The target is an ArnR1-like winged helix-turn-helix domain-containing protein from Nitrososphaera.

Target sequence: MKNRSRMDIASAMLEIAQGGAIKTRIMYSAFISFPQLKEYLEILVDRGMLEYAPKEGVYRTTESGRRFLKTYKEVGQTLYPKESKITKITATTTTTTAAGLH

Starting antibody Fv, with VH and VL each numbered sequentially: VH: EVQLVESGGGLVQPGGSLRLSCAASGFTFSEDKMNWVRQAPGKGLEWVGEINFLDLDYTTHYAESVKGRFTISRDDSKNSLYLQMNSLKTEDTAVYYCARRVRVEQYGSTPYTTLDPWGQGTTVTVSS VL: DIVMTQTPLSLSVTPGQPASISCKSSQSLLYFFGYNKLNWVLQKPGQSPQRLIYEASNRASGVPDRFSGSGSGTDFTLKISRVEAEDVGVYYCMQDRKGYTFGQGTKLEIK

Structure prediction before any mutation:
């Protein structure tokens, strides 16, 4: 079983939903249980990072969610350069930079 | 002006039923979570339950004291929130408030929610 | 259940003097993204409740800057730098991390 931080799970869901995704795709692609899906959807919708598009029937990552993803990825690259594609990004309070793609 | 107006309170016998309504205006009702909170005579505030909006499948949550007896629903086309109260007990006697859970935008970070506004309340009396 | 404990339960304050109310939770209210799920609500005599503070320290729109909230985790404080006659009422802290729970309330009166 893979240990992930809560921020890792939130980031995965936001990545999956960038182009739009139904609930089941988010759940299976993020490797979360149904109770986790319900909890994290509420967290992300309440924070305005994820929204529902009723005409398309999908959840979509907002501009706010994309800003979070960019910041979270940059923290991971600062702490673990060259490992960002293999290793999960962890949230830290130490450093946030505008630098870098993976 | 943002307004919430409760109605439907009254006198009812134990074991009876009553339906409360809350009419909303001045905001996009369909985008906010809605709550019921009650206050027994001379007592503090007690949360009753919350209903989510479409993005969260209109899911509901209830205080243990009312679970199974009370049902929250909403009609976004009528800007209305409802509380169906069944199997009423004398301890359900209270002023019932509806309250919006508003999302507060805070730049540089994710928004937060709080209860605002509150309605004026409607009185329910459960008495033999 | 998260239990919210307020102290004092009653205050009597001379106009212009400061007031301070403590709220303690049985569990940490710190949640996702580092926000505290703690609010302050005021119920003035004969009125419905109104919001004061959200996320421990943010004043709601229209709330005078003499009101301030502080604290994190399990210990929170509401301060009024100069109490005015219009500040009378019952102050409740409320957690919204897991369901909702109100504190017992603190009645503020003018001497």
């Amino acid at each position: 079983m893979k240990n992930r931080s809560r921020m890792d799970i939130a980031s995965a869901m936001l990545e999956i939903a960038q182009g739009g995704a139904i609930k089941t795709r988010i759940m299976y692609s993020a490797f979360i249980s149904f109770p986790q899906l319900k909890e994290y959807l509420e967290i992300l919708v309440d924070r305005g990072m994820l929204e529902y598009a009723p005409k398309e029937g999908v959840y979509r990552t907002t501009e706010s969610g994309r800003r979070f993803l960019k910041t979270y990825k940059e923290v991971g690259q600062t702490l673990y350069p060259k490992e960002s594609k293999i290793t999960k990004i962890t949230a830290t309070t130490t450093t946030t930079t505008a630098a870098g793609l993976h | 002006e943002v307004q919430l107006v409760e109605s439907g309170g009254g006198l009812v016998q134990p074991g009876g039923s009553l339906r409360l309504s809350c009419a909303a205006s001045g905001f996009t009702f369909s985008e906010d979570k809605m709550n019921w909170v009650r206050q027994a005579p001379g007592k503090g505030l007690e949360w009753v339950g919350e209903i989510n909006f479409l993005d969260l499948d209109y899911t509901t949550h209830y205080a243990e004291s009312v679970k199974g007896r009370f049902t929250i629903s909403r009609d976004d086309s009528k800007n209305s929130l409802y509380l169906q109260m069944n199997s009423l007990k004398t301890e359900d006697t209270a002023v019932y408030y509806c309250a919006r859970r508003v999302r507060v935008e805070q730049y540089g970070s994710t928004p937060y929610t709080t209860l605002d506004p509150w309605g004026q309340g409607t009185t329910v009396t459960v008495s033999s | 259940d998260i239990v919210m404990t307020q102290t004092p339960l009653s205050l009597s304050v001379t106009p212009g003097q400061p007031a301070s109310i403590s709220c303690k939770s049985s569990q940490s209210l710190l949640y996702f993204f580092g926000y505290n799920k703690l609010n302050w609500v005021l119920q003035k005599p004969g009125q419905s409740p109104q919001r004061l503070i959200y996320e421990a320290s943010n004043r709601a729109s229209g709330v005078p800057d003499r009101f301030s909230g502080s604290g994190s985790g399990t210990d929170f404080t509401l301060k009024i730098s100069r109490v005015e006659a219009e500040d009378v009422g019952v102050y409740y802290c409320m957690q919204d991390r897991k369901g909702y729970t109100f504190g017992q309330g603190t009645k503020l009166e003018i001497k």

Every structure and change in binding described here is computed, not measured.

Round 1. Suppose the binder has asparagine in place of VH Lys33 and isoleucine in place of VH Asp57. Does it become a poorer binder?

Result: Yes, it is predicted to be far poorer. Lys33, in CDR-H1, forms salt bridges with the target's Glu42 and Asp46, while Asp57, in CDR-H2, pairs with target Lys23. The variant cannot be placed reliably on the target. Removing these complementary charges is the likely cause, though neither edit's share is isolated.

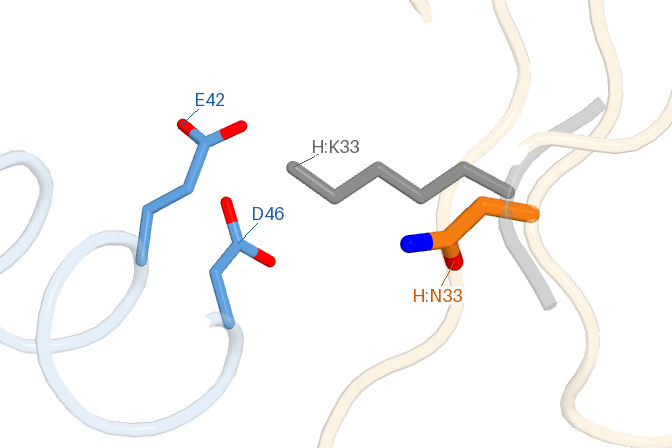
Asparagine (orange) in place of VH Lys33 (gray), laid onto the earlier design's pose, with target Glu42 and Asp46 (blue). Only one of the repeated predictions is pictured each time, with dashes for its possible hydrogen bonds; the description keeps to bonds found in a majority of the models.

Round 2. Should a variant with only tryptophan in place of VH Asp57 bind worse than the incumbent, the best design so far?

Result: Yes, it is expected to bind worse. Its binding geometry is uncertain, but a neutral ring cannot reproduce the salt bridge to target Lys23. Both replacements tried here are consistent with a preference for an acid.

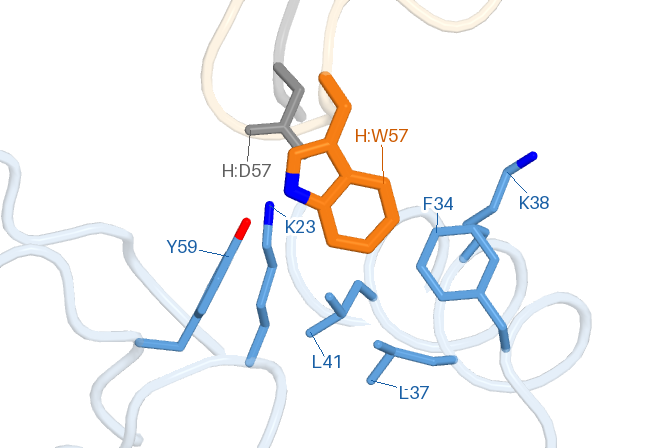
Tryptophan in place of VH Asp57, with target residues including Lys23, Phe34 and Lys38.

Round 3. What would you expect histidine in place of VH Leu56 to do to binding, if anything?

Result: Weaken it greatly, according to the prediction. This CDR-H2 leucine rests against Leu41, Glu42 and Val45 on a target helix. No dependable arrangement emerges for histidine, whose flat, polar ring probably suits that largely nonpolar contact less well.

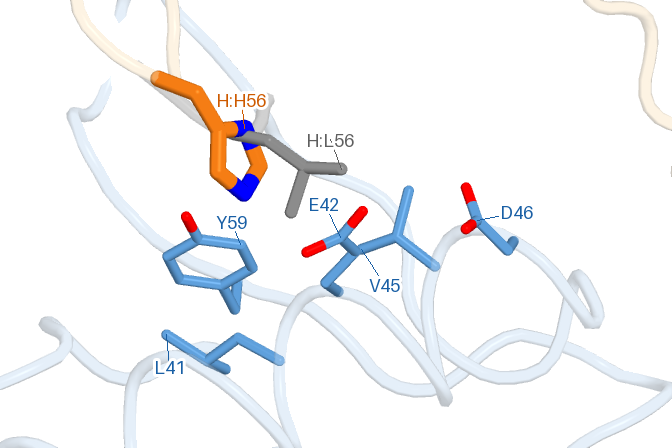
Histidine in place of VH Leu56, with target residues including Leu41, Glu42 and Val45.

Round 4. Does phenylalanine in place of VH Leu115 compromise binding relative to the incumbent?

Result: No, it is a predicted improvement, and the edit is carried forward. Neither residue at this CDR-H3 position makes lasting contact with the target. Elsewhere, VL Tyr35 gains a hydrogen bond to target Arg47, and the positive charge of VL Lys37 no longer lies close to that arginine. The larger side chain may act indirectly, by adjusting how the binder's loops sit.

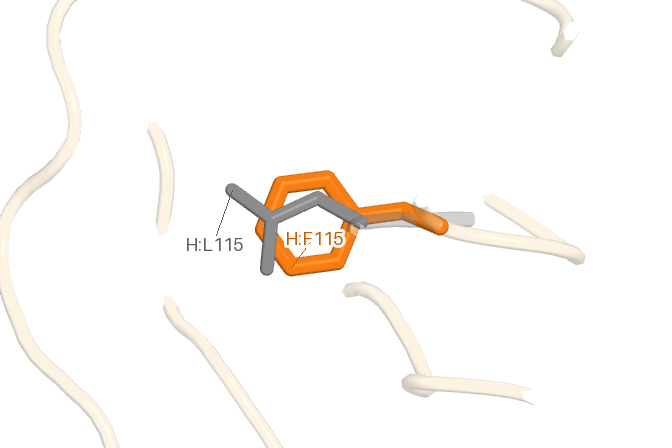
Phenylalanine in place of VH Leu115, with no target residue near enough to draw.

Round 5. If we introduce glutamine in place of VH Thr110 and isoleucine in place of VL Phe33, does binding go down?

Result: Yes, predicted binding drops sharply. In the incumbent, Thr110 of CDR-H3 makes a hydrogen bond with target Arg47, backbone to backbone, and Phe33 of CDR-L1 nestles among target Met7, Arg47, Met49 and Phe68. The new contacts cannot be assigned with confidence. Isoleucine may fill the ring's space poorly, but the glutamine could also contribute.

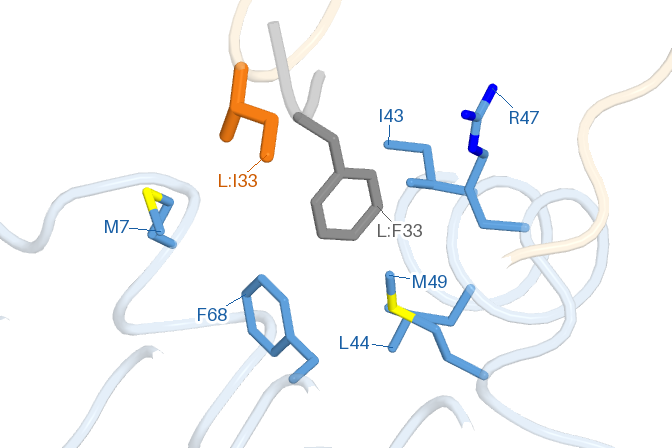
Isoleucine in place of VL Phe33, with target residues including Met7, Arg47, Met49 and Phe68.

Round 6. Suppose there is threonine in place of VH Ser109 and arginine in place of VL Phe33. Is this a poorer binder?

Result: Yes, a far poorer one in the prediction, with no trustworthy bound structure. Ser109, in CDR-H3, only grazes target Arg47 and Ser64, whereas Phe33 lies against the largely hydrophobic patch just described. Arginine would bring a positive charge to that patch, beside Arg47. Both losses involving Phe33 suggest that its ring matters, although neither tests it alone.

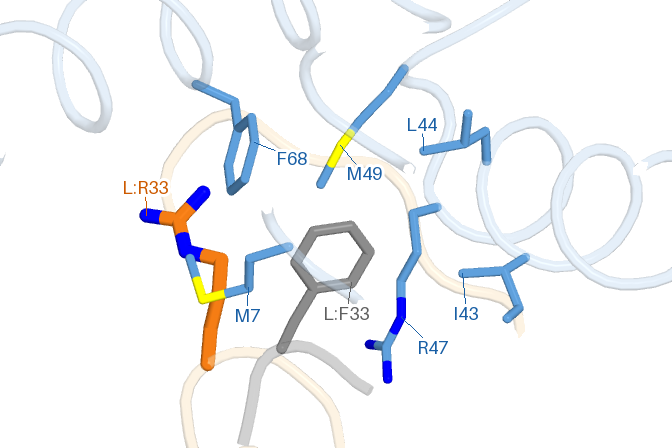
Arginine in place of VL Phe33, with target residues including Met7, Arg47, Met49 and Phe68.

Round 7. Should the variant with lysine in place of VH Arg103 bind worse than the incumbent?

Result: Yes, its computed binding is worse. Arg103, in CDR-H3, donates hydrogen bonds to the backbone of target Val45 and Asp46, while lysine holds no consistent contact. Since the charge is unchanged, arginine's reach and its broad array of donors probably make the difference.

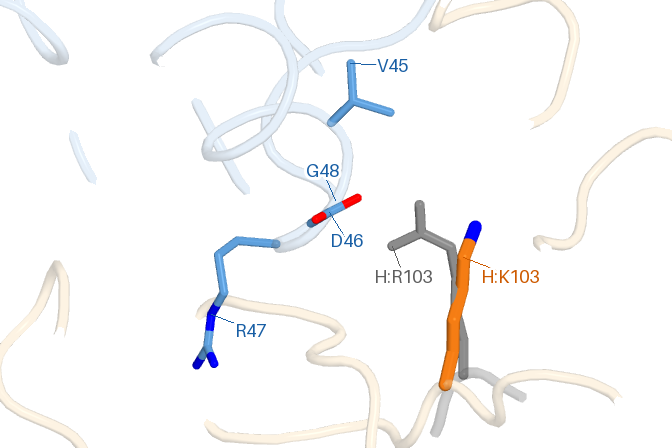
Lysine in place of VH Arg103, with target Val45, Asp46, Arg47 and Gly48.

Round 8. What effect, if any, would you expect from alanine in place of VH Asp55?

Result: Predicted binding strengthens, and the edit joins the incumbent. The CDR-H2 aspartate touches target Val45 and Tyr52 and hydrogen-bonds to the Tyr52 backbone. Alanine gives up that bond and the Val45 contact, but still leans on Tyr52 and keeps its own backbone hydrogen bond to target Tyr59. Perhaps stripping water from the acid costs more than its hydrogen bond repays.

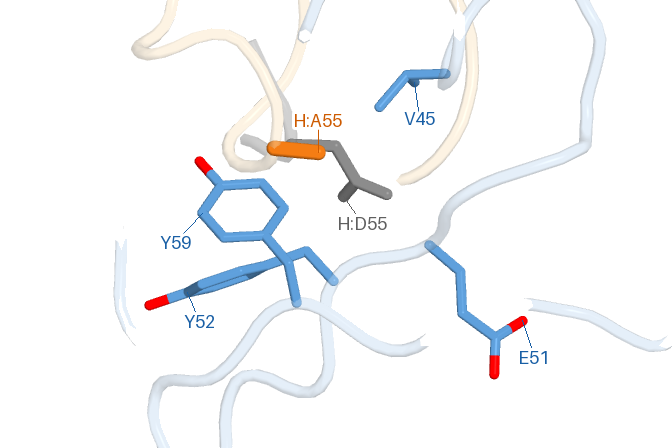
Alanine in place of VH Asp55, with target Val45, Glu51, Tyr52 and Tyr59.

Round 9. Does arginine in place of VH Leu56 compromise binding?

Result: Yes, severely, by the prediction. Leucine fits against target Leu41, Glu42 and Val45, and the arginine variant finds no convincing placement despite the nearby acid. Taken with the histidine result, this suggests that the site favors compact, nonpolar packing over a possible charge pair.

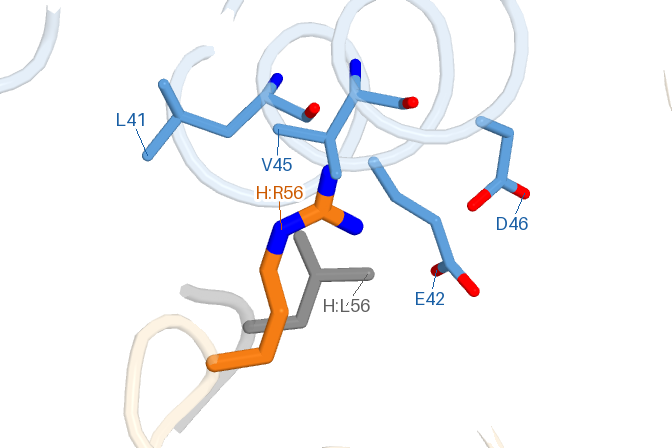
Arginine in place of VH Leu56, laid onto the earlier design's pose, with target Leu41, Glu42, Val45 and Asp46.

Round 10. If we put aspartate in place of VH Leu54 and leucine in place of VL Glu55, does binding go down?

Result: Yes, modelled binding falls steeply. In CDR-H2, aspartate still touches target Tyr52 as leucine does, but the CDR-L2 edit removes the salt bridge to target Arg47 and supplies no stable contact. The binder also shifts, and VH Leu56 parts from target Leu41. The lost charge pair, the new acid against an aromatic ring, or both could be responsible.

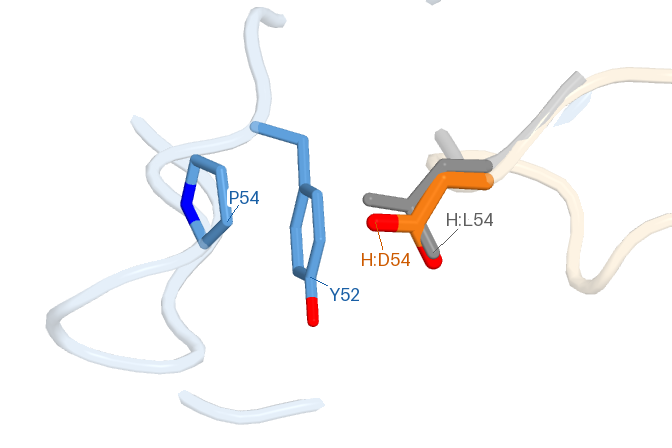
Aspartate in place of VH Leu54, with the old binder laid onto the new pose, and target Tyr52 and Pro54.

Round 11. Suppose the design carries histidine in place of VH Asp32 and leucine in place of VH Tyr112. Does it become a poorer binder?

Result: No, it is predicted to be a better one, and both edits are kept. Position 32, in CDR-H1, has no persistent target contact before or after. In CDR-H3, leucine preserves tyrosine's packing and backbone-to-backbone hydrogen bond with target Asp46, while VH Thr110 loses its backbone bond to target Arg47. These contacts do not explain the gain, and neither edit can be credited alone.

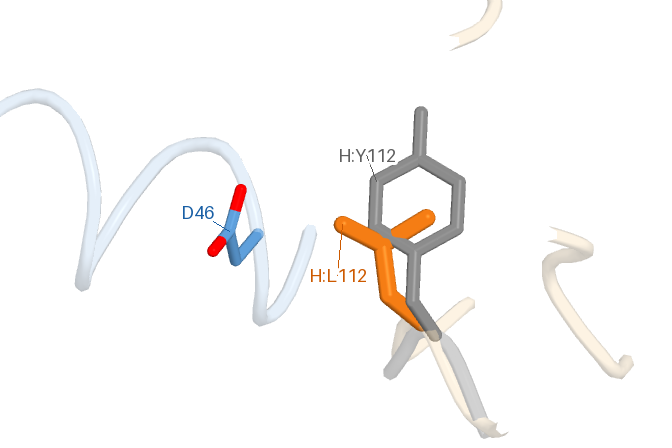
Leucine in place of VH Tyr112, with target Asp46.

Round 12. Should a variant with tryptophan in place of VH Leu54 and leucine in place of VL Ser28 bind worse than the incumbent?

Result: Yes, it is predicted to bind worse. Tryptophan retains leucine's contact with target Tyr52 and also reaches Pro54, while position 28, in CDR-L1, makes no regular contact either way. Touching more of the target is no guarantee of a gain, and the contacts leave this loss unexplained.

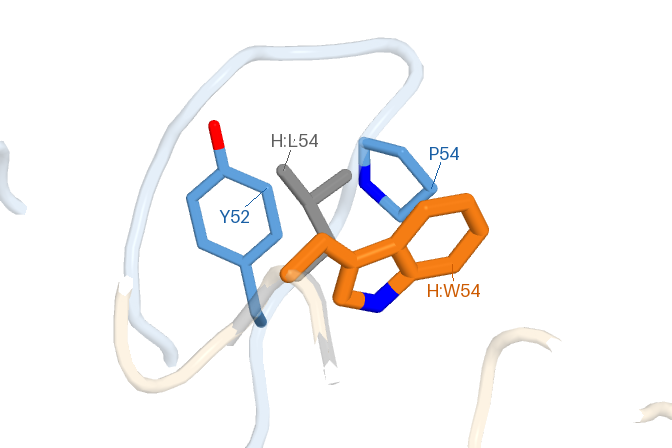
Tryptophan in place of VH Leu54, with target Tyr52 and Pro54.

Round 13. What would you expect tyrosine in place of VL Phe32 to do to binding strength?

Result: The prediction is that it weakens. This CDR-L1 phenylalanine lies against target Arg6, Met7, Ala10, Tyr40 and Ile43. Tyrosine gains packing and a hydrogen bond with target Glu39 but leaves Met7, Ala10 and Tyr40. Its neighbor VL Phe33 trades target Leu44, Arg47 and Met49 for Arg6 and Ile43, and VH Leu54 picks up target Pro54. The hydroxyl may draw the ring toward a polar partner, unsettling the fit of both aromatic residues.

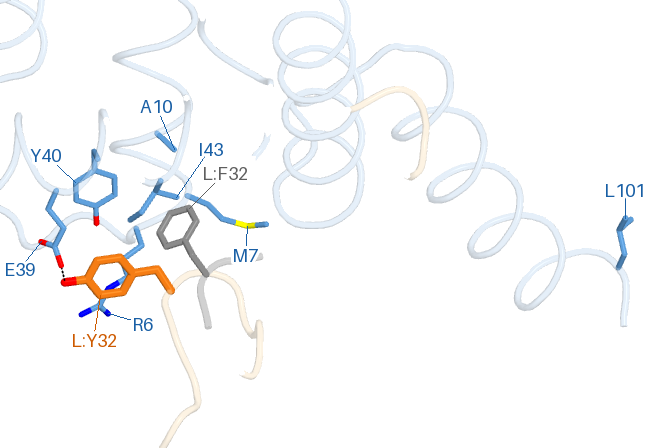
Tyrosine in place of VL Phe32, with target residues including Arg6, Met7, Glu39, Tyr40 and Ile43.

Round 14. Does tyrosine in place of VL Glu55 compromise binding relative to the incumbent?

Result: No, predicted binding roughly matches it, and the incumbent stays. A hydrogen bond to target Arg47 replaces the salt bridge. VH Ser109 also gains a hydrogen bond to that arginine's backbone, while the backbone of VH Gly108 loses one to target Ser64. A neutral polar partner for Arg47 therefore seems sufficient here, a role that the leucine of round 10 cannot play.

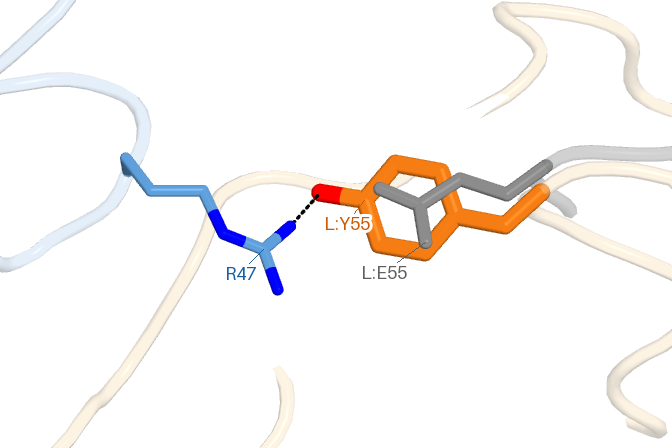
Tyrosine in place of VL Glu55, with target Arg47.

The best design overall comes from round 11 and is predicted to bind far better than the start. Its edits are all in VH: histidine in place of Asp32, alanine in place of Asp55, leucine in place of Tyr112 and phenylalanine in place of Leu115.

Final sequence: VH: EVQLVESGGGLVQPGGSLRLSCAASGFTFSEHKMNWVRQAPGKGLEWVGEINFLALDYTTHYAESVKGRFTISRDDSKNSLYLQMNSLKTEDTAVYYCARRVRVEQYGSTPLTTFDPWGQGTTVTVSS VL: DIVMTQTPLSLSVTPGQPASISCKSSQSLLYFFGYNKLNWVLQKPGQSPQRLIYEASNRASGVPDRFSGSGSGTDFTLKISRVEAEDVGVYYCMQDRKGYTFGQGTKLEIK

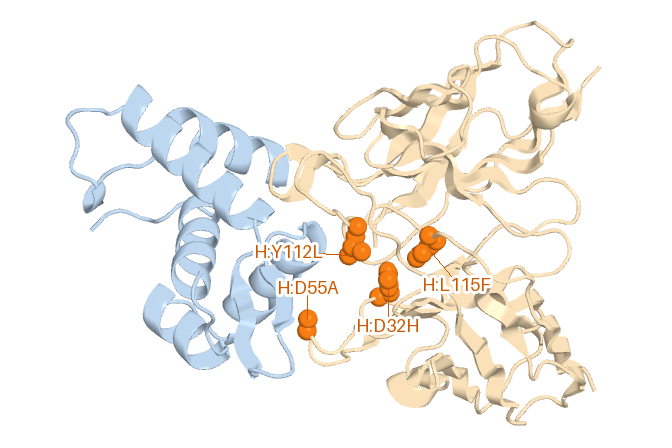
The whole final complex, with the target pale blue, the binder pale orange and the side chains that differ from the start as orange spheres.

Against this target, the predictions favor nonpolar packing flanked by well-matched polar partners. VH Leu56 covers target Leu41 and Val45, while VL Phe32 and Phe33 cover the surface around target Met7, Ile43, Met49 and Phe68. The favored design keeps a base at VH 33 for target Glu42 and Asp46, an acid at VH 57 for target Lys23, and arginine at VH 103 for the target backbone. Target Arg47 is served by VL Tyr35 and by either glutamate or tyrosine at VL 55.

The predictions also prefer a small, neutral residue to aspartate at VH 55, and show that a position without direct contact, such as VH 115, can help. They argue against putting polar or charged groups at the hydrophobic anchors, or removing a salt bridge without offering another polar contact. The evidence for VH Lys33 and VL Phe33 is less direct, because each changes only alongside another edit.